# Reading a minibinder's interface with a DNA repair methyltransferase

The target, methylated-DNA--[protein]-cysteine S-methyltransferase from Pseudomonadota: MNQSYQAVIAAPFGALGVCTEGGRLTAIDFLPLQHPLLDPSDPLGREICAALNAYLDAPGSACKCPAMPAGTAFQQRVWRALQAIPVGHTVSYGELAERVGSGARAVANACGANPLPILIPCHRVVAKNGLGGFMRGRASASLDLKQWLLDHERRKSVSAG

The starting design, an 83-residue minibinder: SRAARERLARIIFFLQRYIQEVRELIREIRRILRGGGRELSDEDREDLELELFYLQWPLVRLERRLRELEEELAAAAAADADQ

Folding the sequences together gives this model.
Amino acid sequence: MNQSYQAVIAAPFGALGVCTEGGRLTAIDFLPLQHPLLDPSDPLGREICAALNAYLDAPGSACKCPAMPAGTAFQQRVWRALQAIPVGHTVSYGELAERVGSGARAVANACGANPLPILIPCHRVVAKNGLGGFMRGRASASLDLKQWLLDHERRKSVSAG
Amino acid sequence: SRAARERLARIIFFLQRYIQEVRELIREIRRILRGGGRELSDEDREDLELELFYLQWPLVRLERRLRELEEELAAAAAADADQ
């Protein structure tokens, strides 16, 4: 298995690693801030980095995933349903489960197994009542990242003044 | 080389901290589910359990990445020792 990234770009929350293999995007990993950056050297890597940078700059544009990543038929069904959630919107695990004809636990597992976060927007699936009251004030890179992505999508960037 | 080994060690250090933060989040959710001073409705309990299912995969991926980097460091150290 290839263990190196073909590109690593900066993000406000750290870095994003991009893995490609055989002309296909196989993974996007969230990486710590100090991780070395790496410019893409192949056309697919450049395309993916451009899409991620565009999302980080202005999330209102659709962020396209070039191909569905490898997974079970059920996982891919859930991931396609994630792609239907508009920028700045969320659904609950139960709502997503209804859309795919499954249960909330199976859907939550498939969401977590998503190898291409951001491009397949698993951050847009949330607990029905939210975790704010139970997790308020907790410092966690994972919780902060999901919340950062949602806040990023809800900010209006079109107003100049 | 020594510079390469030091860079790997720094990446491993920061990745270990990030993994620890994810583990602490999972541990805290589990503590709340066990009744850590709060009473939960059935719906709130289910919501927290669903987040645990969601979080386990990011942790697995991070731990795999850590092991890969540790193997790279060990290989680099062995190569330098042969110098």
């Amino acid at each position: 298995m290839n263990q190196s990234y073909q590109a690593v770009i900066a993000a406000p929350f750290g870095a994003l690693g991009v893995c490609t293999e055989g002309g296909r995007l196989t993974a996007i990993d969230f990486l710590p801030l100090q991780h070395p950056l790496l410019d893409p050297s192949d056309p697919l890597g450049r395309e993916i980095c451009a899409a991620l940078n565009a999302y980080l700059d202005a999330p209102g544009s659709a962020c396209k995933c070039p191909a569905m990543p490898a997974g079970t038929a059920f996982q891919q069904r859930v991931w396609r349903a994630l792609q239907a959630i508009p920028v700045g919107h969320t659904v609950s695990y139960g709502e997503l489960a209804e859309r795919v004809g499954s249960g909330a636990r199976a859907v939550a597992n498939a969401c977590g197994a998503n190898p291409l976060p951001i491009l397949i927007p698993c951050h847009r699936v949330v607990a029905k009542n939210g975790l704010g009251g139970f997790m308020r004030g907790r410092a966690s890179a994972s919780l902060d990242l999901k919340q950062w992505l949602l806040d990023h999508e809800r900010r209006k960037s079109v107003s100049a003044g | 080389s020594r510079a390469a080994r030091e860079r790997l060690a720094r990446i491993i250090f920061f990745l270990q901290r990030y993994i620890q933060e994810v583990r602490e989040l999972i541990r805290e959710i589990r503590r709340i589910l066990r009744g850590g001073g709060r009473e939960l409705s059935d719906e709130d309990r289910e919501d927290l359990e669903l987040e645990l299912f969601y979080l386990q995969w990011p942790l697995v991926r991070l731990e795999r990445r850590l092991r890969e980097l540790e193997e790279e460091l060990a290989a680099a150290a062995a190569a330098d020792a042969d110098q």

The binder's first helix runs from the target's P32–P36 loop to its F134–A141 stretch. The second returns past the target's A127–N129 loop, Y93 and A104–A113 helix, ending near the target's N-terminus.

Every structure and binding outcome here is a computational prediction, and none comes from an assay. Each round mutates the running best, which at first is the starting design.

## The central helix and its flanking loops

Round 1. Is L15F in the first helix, with F53T in the second, an upgrade for binding?

Prediction: Yes, it's an upgrade. F15 rests against target P32, which leucine only grazed. T53 trades phenylalanine's contact with target R105 for A108 and N109. A larger group may suit the loop and a smaller one the helix, but neither is tested alone. Both carry forward.

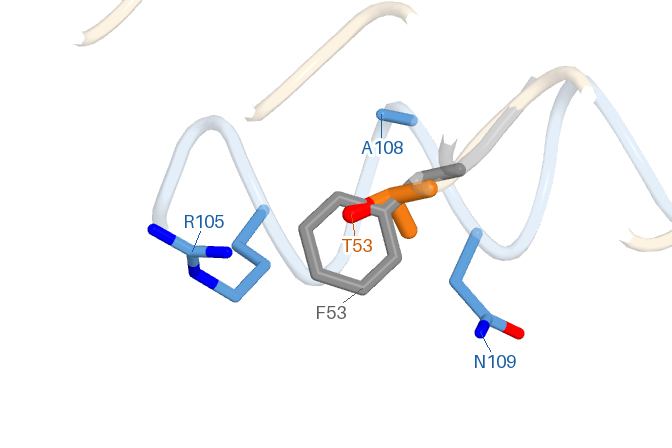
F53T beside target R105, A108 and N109, with the old side chain gray, the new one orange and target residues blue. Throughout, dashed lines are the polar contacts of just the one model drawn; the text goes by what most predictions agree on, which may be fewer bonds.

Round 2. What does R65Y, late in the second helix, do to affinity?

Prediction: It lowers it. Arginine lies against target Q3, whereas tyrosine meets Y5 and hydrogen-bonds to H35. These reasonable-looking contacts do not explain the loss. R65 stays.

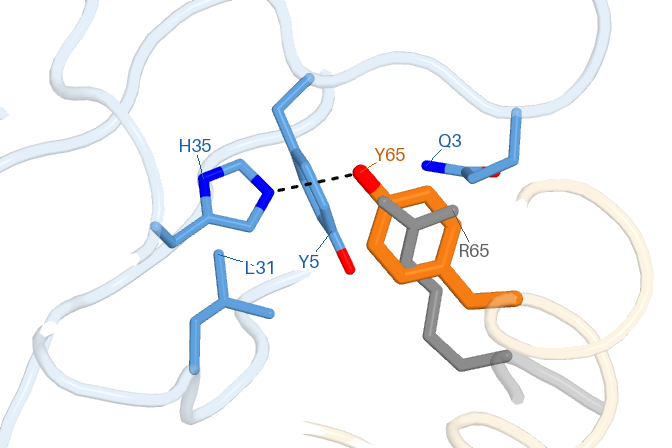
R65Y with target Q3, Y5, L31 and H35.

Round 3. Is F14Y with D47F, one in each helix, neutral for binding?

Prediction: No, it's strongly detrimental. D47 hydrogen-bonds to the backbone of target K128 and N129. Phenylalanine touches A127, L131 and F134 but cannot make those bonds. Y14 meanwhile shifts from target P32 to Q34. Either mutation could contribute, and both are dropped.

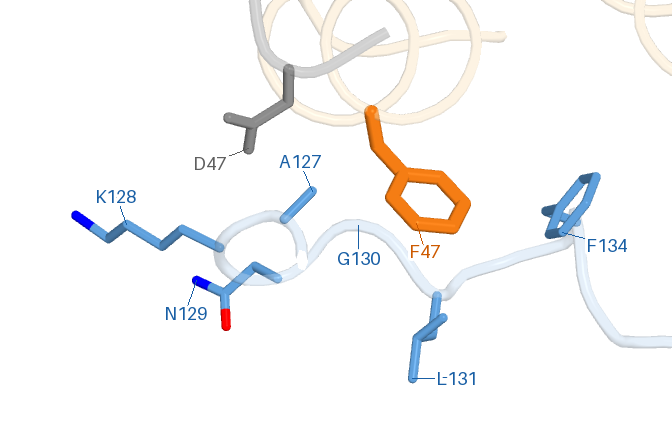
D47F with target A127 through L131 and F134.

Round 4. Would L50D, in the second helix, make binding worse or better?

Prediction: Neither. Aspartate keeps leucine's contacts with target Y93, A104 and R105, loses A108, and forms a salt bridge with R105. The charge pairing may offset lost hydrophobic contact. L50 stays.

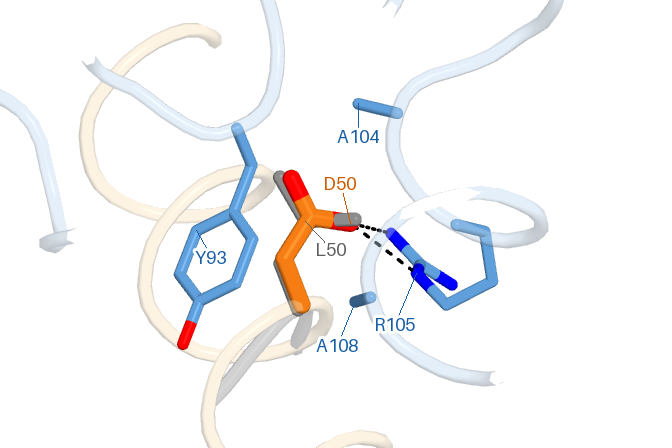
L50D with target Y93, A104, R105 and A108.

Round 5. What verdict would you give D47W on its own?

Prediction: Unfavourable; binding goes down. Tryptophan spreads over target A127, G130, L131 and F134, but the backbone hydrogen bonds disappear, as does binder E43's salt bridge to target K128. Together with round 3, this suggests the loop prefers a small hydrogen-bond acceptor to an aromatic ring. D47 stays.

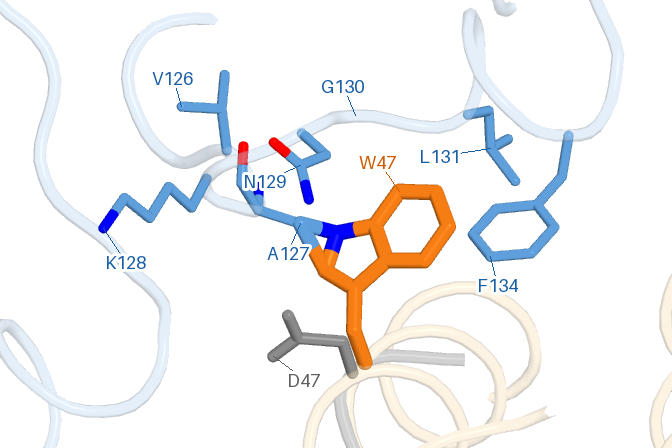
D47W with target V126 through L131 and F134.

## The rim and the middle of the interface

Round 6. After R38G, at the end of the first helix, does the binder attach better?

Prediction: No, about as before. Arginine only brushes target F134, so there is apparently little to lose when glycine makes no lasting contact. The mutation is not kept.

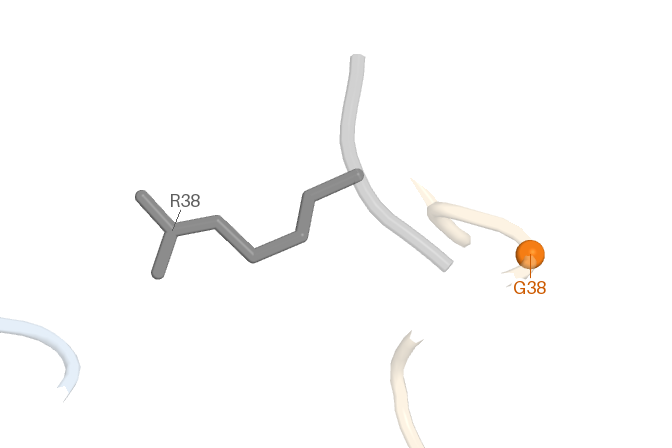
R38G, with the old binder laid onto the new pose and no target residue close enough to draw.

Round 7. Is R61M, in the second helix, an upgrade over the running best?

Prediction: No, it's a sideways move. A hydrogen bond to the backbone of target G112 gives way to nonpolar contact with A113, seemingly an even exchange. R61 stays.

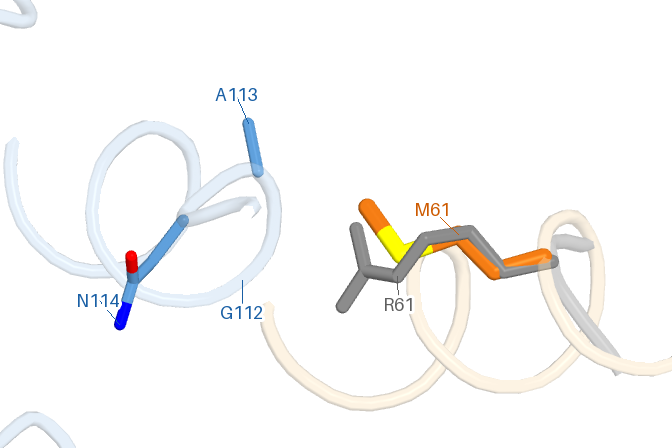
R61M with target G112, A113 and N114.

Round 8. What do F15V and the second-helix mutations E43Q, E46Y and Y54H together do to affinity?

Prediction: They lower it. V15 loses target P32, Q43 loses the salt bridge to target K128, and Y46 only skims the surface. H54 gains a hydrogen bond to target Y93 but leaves G112. The losses plausibly outweigh the gain, though no single mutation can be blamed. None is kept.

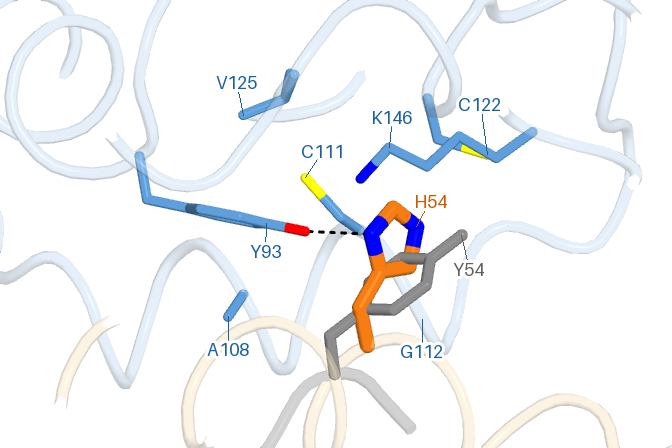
Y54H with target residues including Y93, C111, G112 and C122.

Round 9. Are I11W and L25I in the first helix, with E43W and E51F in the second, neutral as a set?

Prediction: No, they're detrimental. W11 swaps target P32 for P36, and I25 keeps leucine's partners. W43 and F51 find hydrophobic contacts around target L131, but sacrifice the salt bridge to K128 and the hydrogen bond to Y93, respectively. Added bulk may be poor compensation for those polar pairings. The set is dropped.

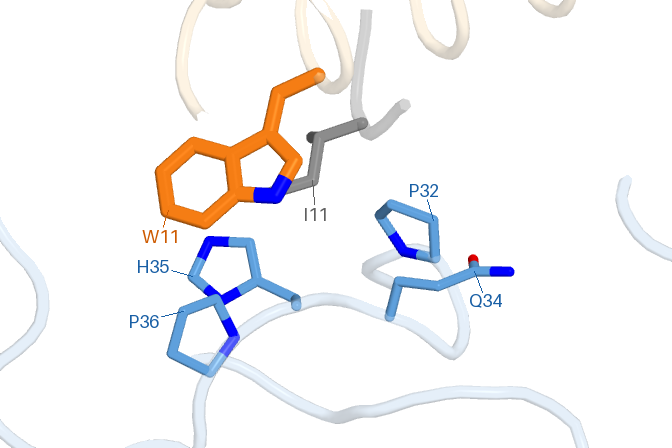
I11W with target P32, Q34, H35 and P36.

Round 10. Would W57G, midway along the second helix, make binding worse or better?

Prediction: Better. Tryptophan hydrogen-bonds to target N109 and covers G112 and A113, while glycine scarcely reaches G112. Yet binder P58 now meets target G112, and binder R65 forms a salt bridge with target D29. Removing the ring may let the helix seat more comfortably, even though glycine usually costs helix stability. G57 carries forward.

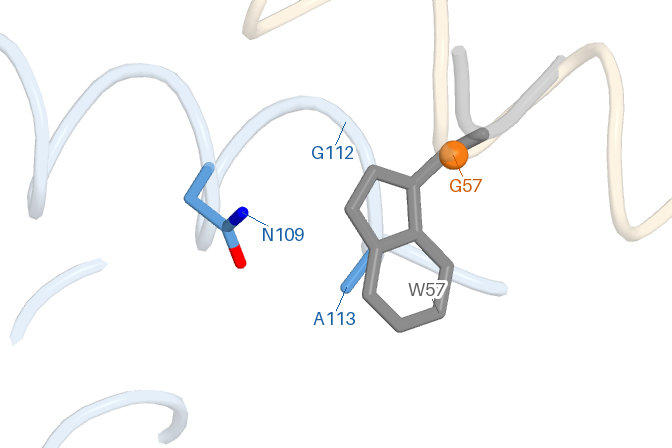
W57G with target N109, G112 and A113.

## Along the binder's first helix

Round 11. What verdict would you give I11L?

Prediction: Favourable; binding goes up. Leucine keeps target H35 and recovers the P32 contact lost in round 10. It branches farther from the backbone than isoleucine, which may suit both this loop and the binder's own helix. L11 carries forward.

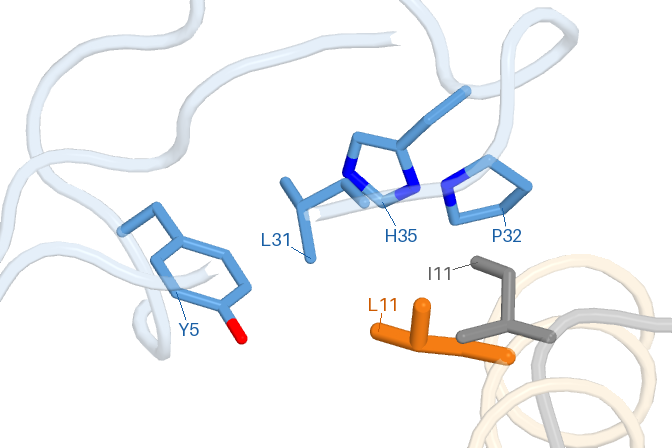
I11L with target Y5, L31, P32 and H35.

Round 12. Can you say whether the binder attaches better after R38M?

Prediction: No, about as before. In the running best, arginine now leans on target F134, and methionine does likewise. As with glycine, losing the charge seems unimportant. R38 stays.

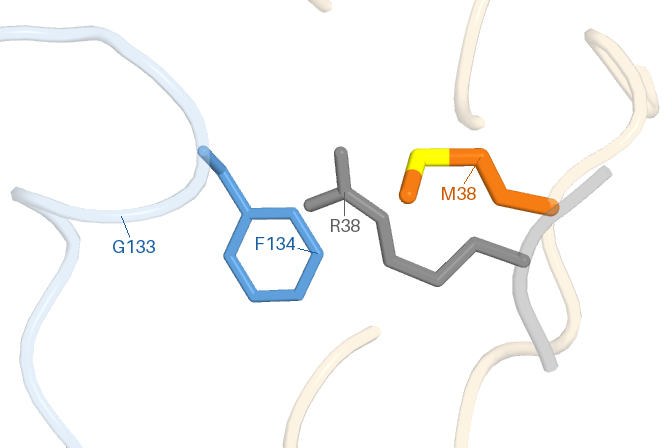
R38M with target G133 and F134.

Round 13. Is R2E, at the binder's N-terminus, an upgrade?

Prediction: No, it's a sideways move. Neither side chain holds a contact with the target, which probably explains why reversing the charge matters so little. R2 stays.

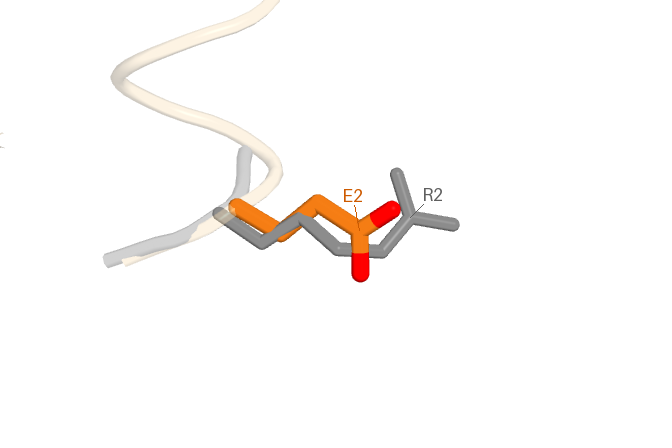
R2E, with no target residue close enough to draw.

## The surfaces around target P32 and R105

Round 14. What does L11V with L50I do to affinity?

Prediction: It lowers it. The shorter valine loses target P32 and hardly reaches H35. I50 keeps target Y93 and A104 but lets go of R105, and binder E51 loses its hydrogen bond to Y93. Contacts thin at both sites, so the cause is unresolved. Neither mutation is kept.

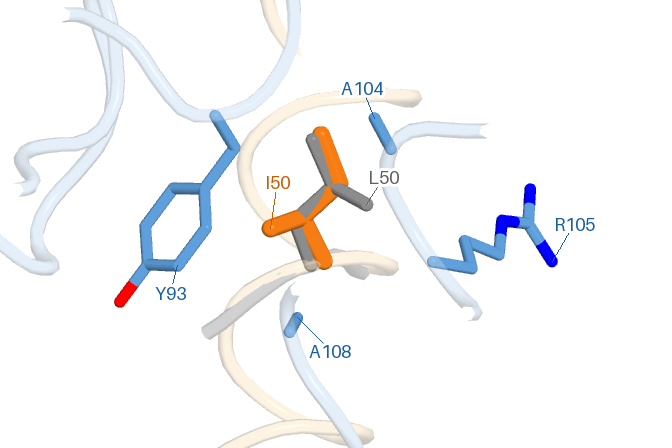
L50I with target Y93, A104, R105 and A108.

Round 15. Is F14H a neutral change as far as binding goes?

Prediction: No, it's detrimental. Phenylalanine now lies across target F30, L31 and P32. Histidine retains P32 and hydrogen-bonds to Q34, but leaves the other two. Tyrosine also moves toward Q34 in round 3, suggesting that a nonpolar ring better fits this hydrophobic patch. F14 stays.

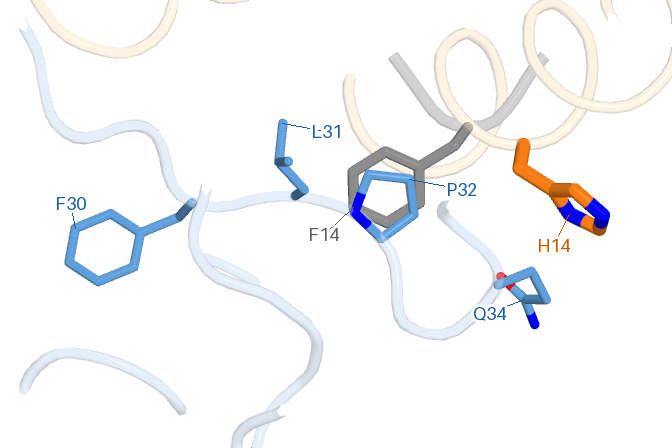
F14H with target F30, L31, P32 and Q34.

Round 16. Would L50K make binding worse or better?

Prediction: Far worse. Leucine sits against target Y93, A104 and R105, but the lysine variant cannot be placed reliably, so its contacts are unknown. Repulsion from R105 is a reasonable inference, since negatively charged aspartate is tolerated here. The mutation is dropped.

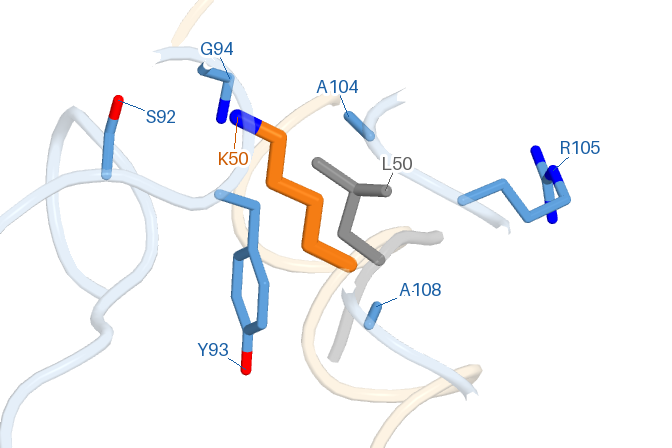
L50K laid onto the earlier design's pose, with target residues including Y93, A104, R105 and A108.

Round 17. What verdict would you give L50I, T53A, P58H and L69H, all in the second helix?

Prediction: Favourable; binding goes up. I50 again keeps target Y93 and A104 while losing R105. A53 gives up threonine's hydrogen bond to target R105, but its backbone bonds to N109. H58 adds a hydrogen bond to the backbone of target G112, and replacing proline may also steady the helix. H69 bonds to target S4 and Y5, where leucine only grazed S4. Elsewhere, binder E46 pairs with target R105, and binder L11 moves from target P32 and H35 to Y5. The credit belongs to the set, and all four carry forward.

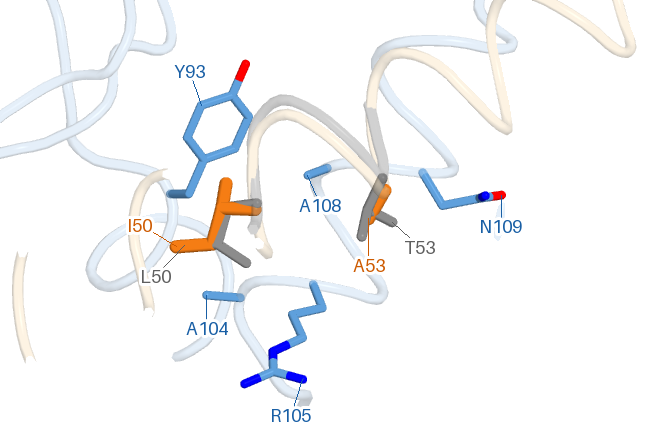
L50I and T53A with target Y93, A104, R105, A108 and N109.

## The whole interface

The overall best design comes from round 17: SRAARERLARLIFFFQRYIQEVRELIREIRRILRGGGRELSDEDREDLEIELAYLQGHLVRLERRLREHEEELAAAAAADADQ

It carries I11L, L15F, L50I, F53A, W57G, P58H and L69H. It is predicted to bind far better than the start, and its interface is modelled with confidence.

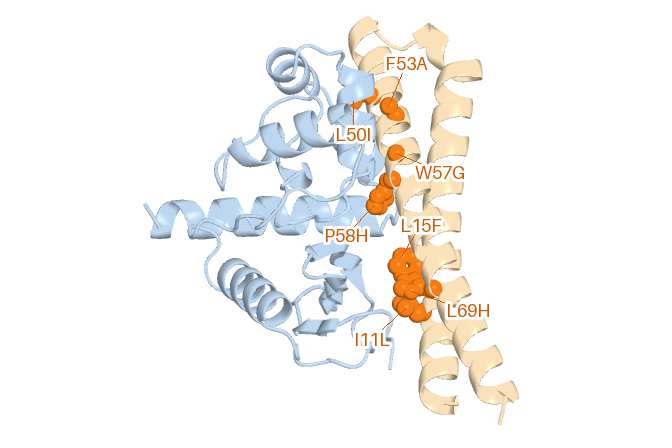
The final complex, with the target pale blue, the binder pale orange and side chains that differ from the start as orange spheres.

So what does this target want? On the binder's first helix, the predictions favour nonpolar side chains facing the target's N-terminal region: leucine at 11 and phenylalanine at 14. Phenylalanine at 15 has support only in combination.

On the second helix, they favour aspartate at 47 to bond with the target backbone at N129. Position 50 accommodates leucine, aspartate or, in some company, isoleucine against target Y93 and A104, while acidic binder E46 and E49 pair with target R105. Small residues at 53 and 57 appear to suit the target's central helix, though only W57G is tested alone. Farther along, the best model uses hydrogen-bonding histidines at 58 and 69, and arginines at 61 and 65 paired with target D29.

The predictions argue against lysine at 50, aromatic rings at 47, polar rings at 14 and tyrosine at 65. They are indifferent to the mutations tried at 2, 38 and 61.